# Fitting a helical minibinder to FabZ

The site on 3-hydroxyacyl-[acyl-carrier-protein] dehydratase FabZ, an enzyme of bacterial fatty acid synthesis, mixes greasy side chains with charged groups and exposed backbone. A binder has to cover the nonpolar surface while leaving the polar groups with partners or access to water. Ours is a 63-residue minibinder that meets the site with two helices. All the structures here are computer models, and their effects on binding are predictions rather than measurements.

Target sequence: MPTLDVREIMKILPHRYPLLLIDRITELQPFAFARGYKNVTANEPMLQGHFPGNPLFPGVYMIEALAQLGGTTILEPGDMARKVPYLAAVDKAKFKRPVVPGDRLDMEARVTKTKLNIGWVSAEAKVDGKVVVSAELTFSITIDPSAFANDATVLHL

Starting binder: DEEYEKSRRAFQKAVRAFIRFINKLLAKAGNDPELREAIIKFGMKVLEAMAGAYMEYVHKKNQ

The predicted pose of the binder on its target:
Amino acid sequence: MPTLDVREIMKILPHRYPLLLIDRITELQPFAFARGYKNVTANEPMLQGHFPGNPLFPGVYMIEALAQLGGTTILEPGDMARKVPYLAAVDKAKFKRPVVPGDRLDMEARVTKTKLNIGWVSAEAKVDGKVVVSAELTFSITIDPSAFANDATVLHL
Amino acid sequence: DEEYEKSRRAFQKAVRAFIRFINKLLAKAGNDPELREAIIKFGMKVLEAMAGAYMEYVHKKNQ
């Protein structure tokens, strides 16, 4: 499977700068698993406040990156249903090592269970082969009312 | 996987047909906001169920 660049990822995910946190998807098996990465650079906007003079990539941004990768397992390019992967829960989040500019987050997300419109995803990220974060994520597939697009502005929720 | 692509195309065809049906109902509802809201809620619930069933189907085939 070819690597997906950020333009191809934007066809799957609605996230945009500065909240899009995946640079590449290297493996994607729909409804099964995904692998990808984010380069943490000196130019990340959240580092201005976290922390001045001591840049540390925030743990909550690591969770967001894992959630975006997990979302790609339940979304598909050109989705006519306009599915929105609502992040319903984050469980068992563990932050094992700090992440700093120059690190590459190598991420993995695996669908462990599905029932109705709910998917459970086990996810982790590594830097230099060592786990820095892991979590269990719960997604609910919801439908954007713009799927019925003739009057989307009236139906916006 | 050729089998996955067949089921993906079939699912998208079904979704497209259902969306057309809902849009026809919305056209008949005209400018009645209460009726339009009911139609949208119905359509969203059906699409959620279709998406969930499709997700379960593909996930089980990958196991």

At the outset, binder helix 1 runs past the target's Glu76, Met80 and Phe148. Helix 2 lies across strand residues such as Thr114 and Ile143 and reaches the loop bearing Phe31.

## 1. Phe11 to Tyr

Changing Phe11 to Tyr in helix 1 ranks the binder far higher. The phenylalanine has no stable contact with FabZ, whereas the tyrosine lies against the target's Asp79 and hydrogen-bonds to it. The hydroxyl probably gives the ring a way to engage this acidic loop. Binder Ile19 also gains contact with Met80, and binder Asn23 bonds to the Ala149 backbone. Tyr11 is carried forward.

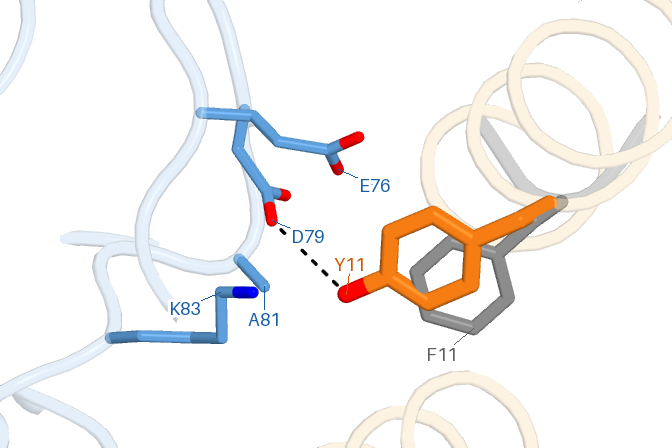
Phe11 to Tyr near Asp79 and Lys83, with the old side chain gray, the new one orange and target residues blue. Here and below, any dashes link polar atoms that lie close in one sampled model; the text follows the consensus of the predictions, so the two can differ.

## 2. Leu47 to Tyr, Met55 to Gln, Glu56 to Asn

These three helix 2 substitutions together rank lower than the best design so far. Tyr47 gives up the target's Ala81 and Phe148 for Lys83 and Thr142. Gln55 bonds to the target backbone but loses methionine's contacts with Ile74, Asn117 and Ile118, while Asn56 bonds to Thr114. Binder Tyr11 also leaves Asp79. The new hydrogen bonds seem not to repay these losses.

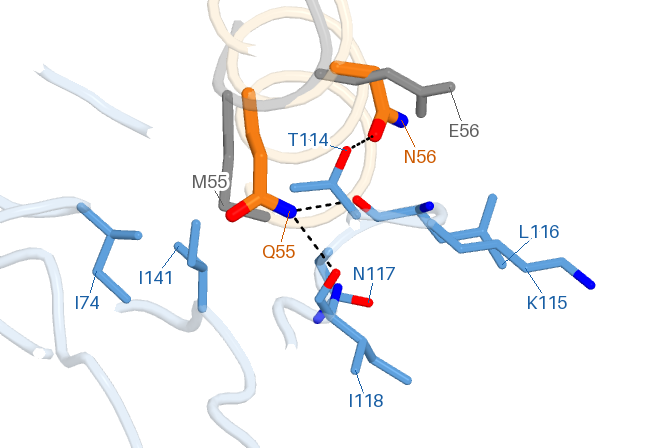
Met55 to Gln and Glu56 to Asn beside the target's Ile74, Thr114 and Ile118.

## 3. Met44 to Gln, Ala51 to Leu, Glu56 to Phe

The variant with Gln44, Leu51 and Phe56 ranks lower. Gln44 trades packing on the target's Ile143 and Pro145 for a bond to the Ile143 backbone. Leu51 adds contact with Ile141, and Phe56 only grazes Thr114. Binder Met55 meanwhile loses Thr114 and Ile118, so the packing of helix 2 may be disturbed, though no single substitution can be blamed.

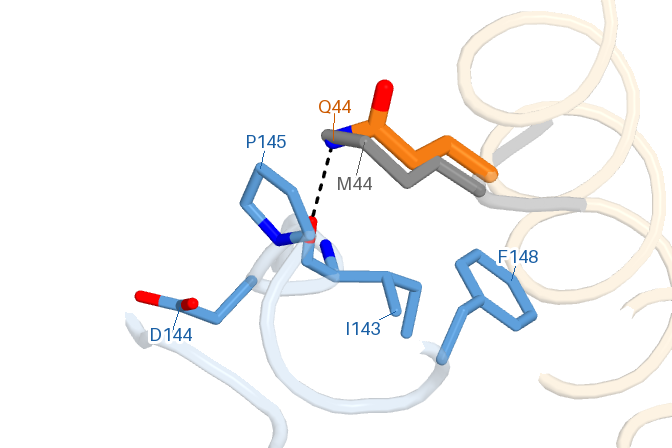
Met44 to Gln near the target's Ile143 and Pro145.

## 4. Tyr11 to Asn, Glu48 to Met, Ala51 to Glu

Combining Asn11, Met48 and Glu51 lowers the ranking. Glu51 forms salt bridges with the target's Arg82 and Lys83, and Met48 adds contact with Asn117. But the short Asn11 loses Asp79, and binder Val15 and Arg16 come away from Met80. Loosening helix 1 plausibly outweighs the new charge pairs.

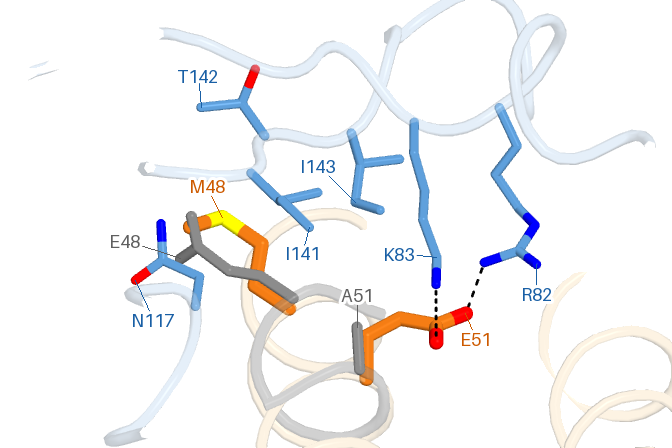
Glu48 to Met and Ala51 to Glu near the target's Arg82, Lys83 and Ile143.

## 5. Met55 to Leu

With leucine replacing Met55, the design ranks lower. Methionine touches the target's Phe31, Ile74, Thr114, Asn117, Ile118 and Ile141, of which leucine keeps only Phe31 and Thr114. Both are hydrophobic, so shape is the likely difference: a long, flexible chain reaches where a branched one cannot.

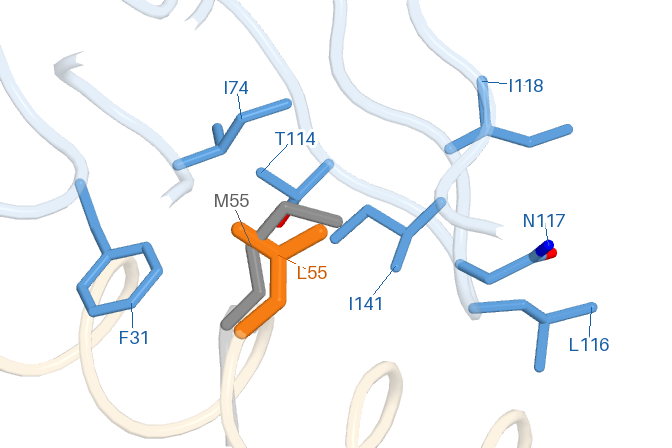
Met55 to Leu among the target's Phe31, Ile74, Thr114 and Ile141.

## 6. Glu48 to His

Histidine in place of Glu48 ranks far lower. The glutamate rests on the target's Ile143, but this variant yields no reliable bound arrangement to compare. A rigid ring may fit poorly against the strand, though there are no contacts to confirm that.

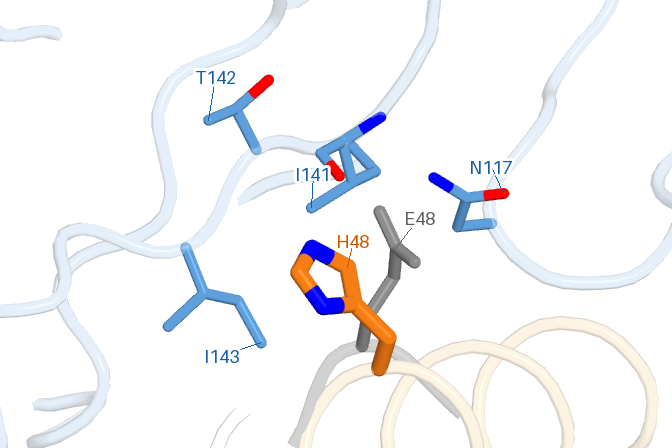
Glu48 to His near the target's Thr142 and Ile143.

## 7. Ala51 to Leu

On its own, Ala51 to Leu ranks lower. Leucine keeps the target's Lys83 and adds Ile141, yet binder Tyr11 loses Asp79 and binder Val15 loses Met80. Helix 1 also lost contacts in the other variants that enlarged this position, suggesting that bulk here shifts the whole binder.

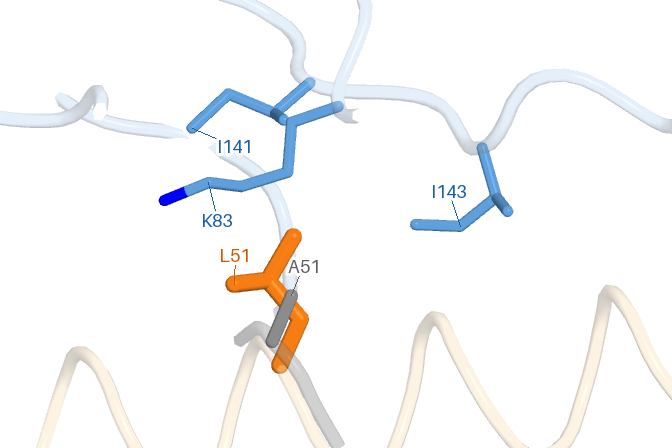
Ala51 to Leu beside the target's Lys83 and Ile141.

## 8. Asn23 to Gln, Glu37 to Arg, Asn62 to Ile

Gln23, Arg37 and Ile62 together leave the ranking about the same. Gln23 loses the bond to the target's Ala149 backbone. Ile62 still touches Ala32 but cannot make asparagine's bonds to Gln29 and the Pro30 backbone. Position 37 has no lasting contact either way. These bonds may be dispensable, unless the effects cancel. None of the three is kept.

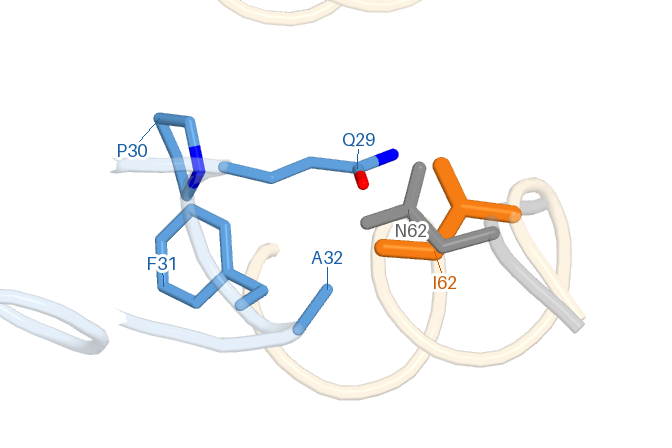
Asn62 to Ile near the target's Gln29, Pro30 and Ala32.

## 9. Arg8 to Lys, Leu26 to Met, Ile40 to Met

A lower ranking follows from Lys8, Met26 and Met40. Lys8 lies against the target's Glu76 as arginine did, and Met40 firms up contact with Pro145 and Phe148. Met26 loses leucine's light touch on Phe148 and Ala149, and binder Asn23 loses its backbone bond. These modest shifts do not clearly explain the result.

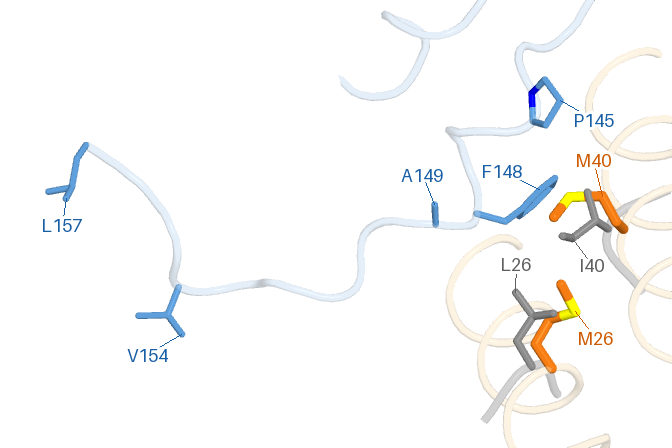
Ile40 to Met and Leu26 to Met around the target's Pro145, Phe148 and Ala149.

## 10. Arg16 to Val, Asn23 to Arg, Tyr54 to Arg

The set of Val16, Arg23 and Arg54 ranks higher. Val16 keeps contact with the target's Met80. Arg23 bonds to the backbone of Ala147 as well as Ala149 and lies on Phe148, while Arg54 turns a hydrogen bond with Glu76 into a salt bridge. Binder Tyr11 gains a bond to Lys83, and binder Gln12 bonds to Asp79 and the Met80 backbone. Better polar pairing is a plausible reason, but the credit is shared, and all three are carried forward.

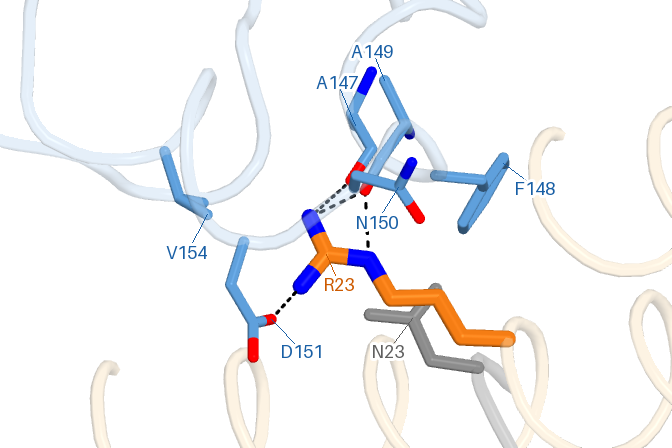
Asn23 to Arg beside the target's Ala147, Phe148 and Ala149.

## 11. Tyr11 to Trp

Tryptophan at position 11 ranks lower than tyrosine. It still touches and bonds to the target's Asp79 but loses Lys83. Tyrosine's hydroxyl can both donate and accept hydrogen bonds, while the indole NH only donates. That, or the larger ring, may account for the difference.

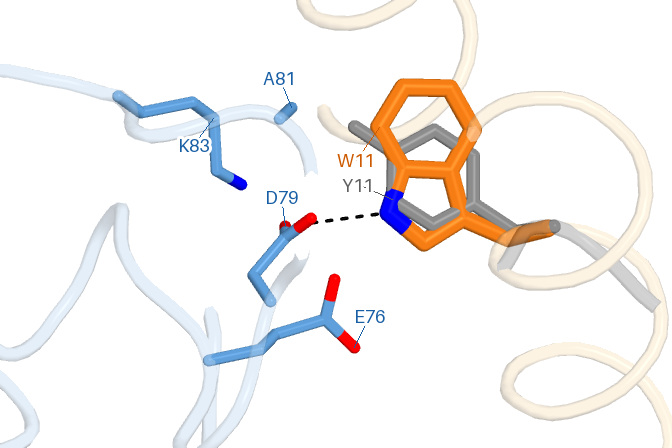
Tyr11 to Trp near the target's Asp79 and Lys83.

## 12. Ile22 to Ala, Leu26 to Asn, Gly52 to Lys

With Ala22, Asn26 and Lys52, the binder ranks far lower, and the model cannot place it with confidence. The first two strip nonpolar surface from beside the target's Phe148. The third puts a long, charged chain where glycine skims Leu116 and Asn117. Lost packing, crowding or a weakened binder core could each contribute.

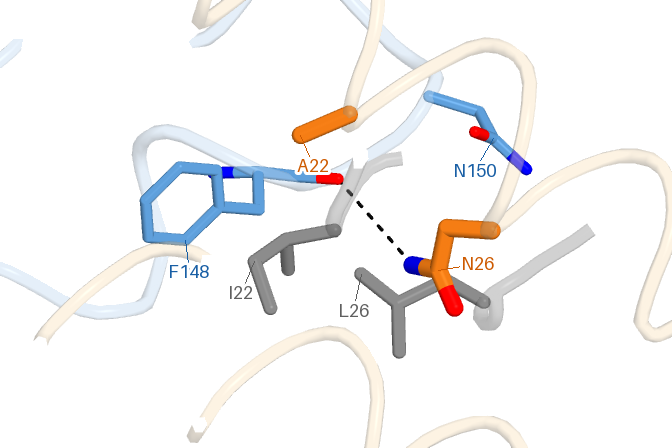
Leu26 to Asn and Ile22 to Ala near the target's Phe148.

## 13. Gln12 to His, Val15 to Arg, Val58 to Ala

His12, Arg15 and Ala58 send the design far lower in rank. His12 abandons the target's Asp79 and Met80 for Glu76. Arg15 pairs with Asp79 but gives up valine's packing on Met80 and Ala81, and both it and binder Arg23 sit near the target's positive Arg82. Ala58 still touches Phe31, while binder Tyr4 and Val16 lose their contacts. Repulsion and an uncovered Met80 are likely costs.

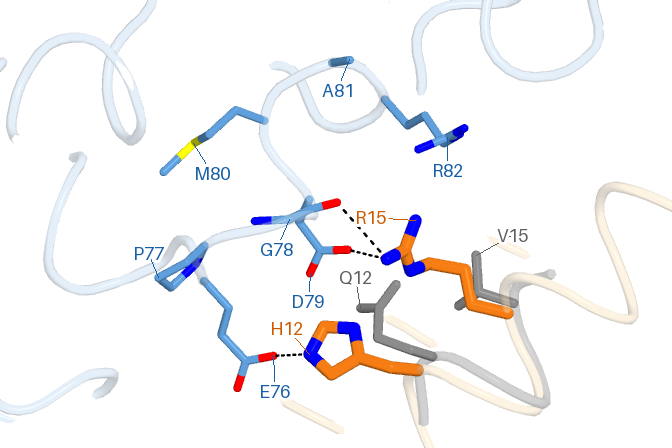
Gln12 to His and Val15 to Arg along the target's Glu76, Asp79, Met80 and Arg82.

## 14. Arg8 to Phe, Glu34 to Lys, Met44 to Val

This variant, carrying Phe8, Lys34 and Val44, ranks higher. Phe8 keeps the target's Glu76, Val44 keeps Ile143 and Pro145, and position 34 has no stable contact before or after. Binder Arg54 gains packing on Glu76, while binder Tyr11 loses its Lys83 bond, which thus appears nonessential. The contacts do not readily explain the gain. All three join the best design so far.

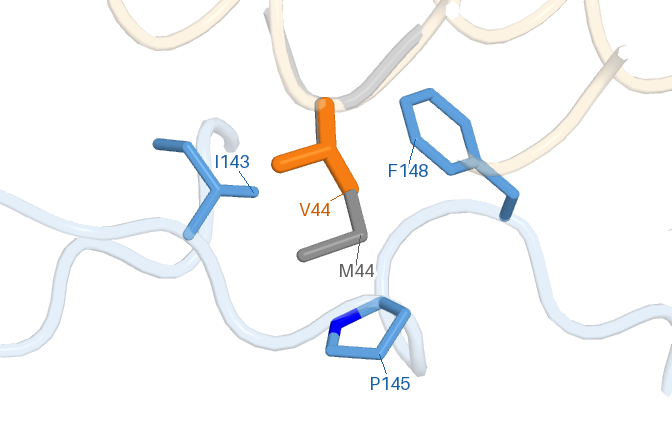
Met44 to Val against the target's Ile143 and Pro145.

## 15. Tyr4 to Lys, Val44 to Tyr, Glu48 to Tyr

Introducing Lys4, Tyr44 and Tyr48 ranks the binder far lower. Lys4 loses tyrosine's contact with the target's Pro30 and its bond to Glu76. Tyr44 extends to Ala147 and Phe148 and bonds to the target backbone, while Tyr48 keeps Thr142 and Ile143. Binder Arg23 loses Phe148, and binder Ala51 loses Ile141. The missing Tyr4 contacts or crowding by the new rings could be responsible.

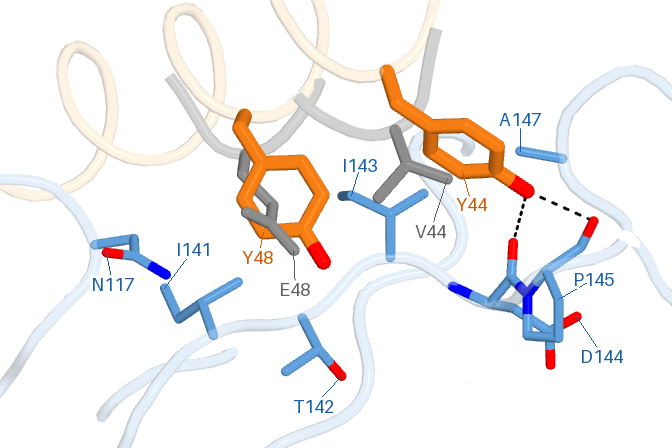
Val44 to Tyr and Glu48 to Tyr along the target's Thr142, Ile143 and Pro145.

## 16. Lys24 to Arg

Swapping Lys24 for arginine leaves the ranking essentially unchanged. Neither side chain makes stable contact with FabZ, and the charge is the same, so little effect is expected. Lys24 stays.

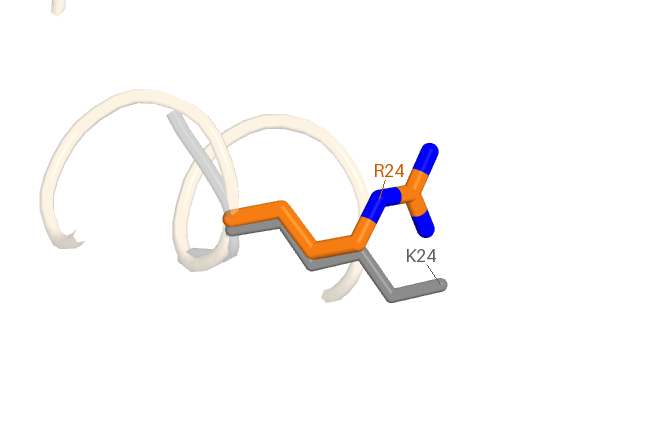
Lys24 to Arg, with no target residue close enough to be drawn.

## What FabZ asks of a binder

The best design overall is variant 14, which ranks far higher than the start and has a confidently predicted interface. It carries Phe8, Tyr11, Val16, Arg23, Lys34, Val44 and Arg54.

Final binder: DEEYEKSFRAYQKAVVAFIRFIRKLLAKAGNDPKLREAIIKFGVKVLEAMAGARMEYVHKKNQ

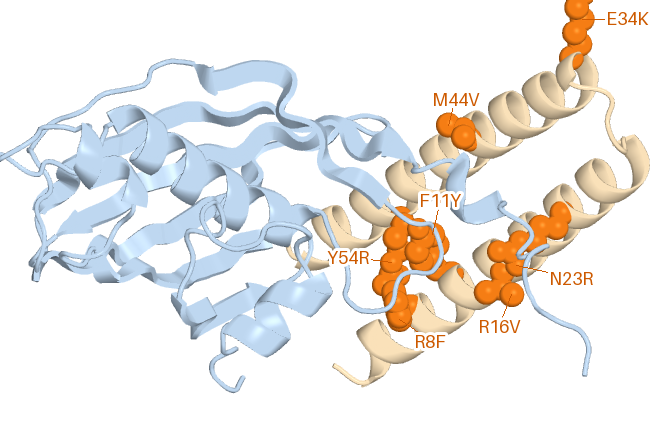
The final complex, with FabZ pale blue, the binder pale orange and side chains that differ from the start as orange spheres.

The predictions favor tyrosine at binder position 11, bonding to the target's Asp79, and methionine at 55, reaching among Phe31, Ile74 and Ile141. They also favor a small Ala51 and retaining Glu48 against Ile143. These positions have the clearest evidence, from single substitutions.

The combined variants support nonpolar cover, with binder Val15 and Val16 on Met80, Ile22 on Phe148, and Val44 and Leu47 on Ile143. They also support polar partners nearby: binder Tyr4 and Arg54 for Glu76, Gln12 for Asp79, and Arg23 for the backbone around Phe148.

The models argue against bulk at binder position 51, rings at 48, positive charge near the target's Arg82, and trading nonpolar packing for an extra hydrogen bond. A new contact seems worthwhile only if both helices stay seated.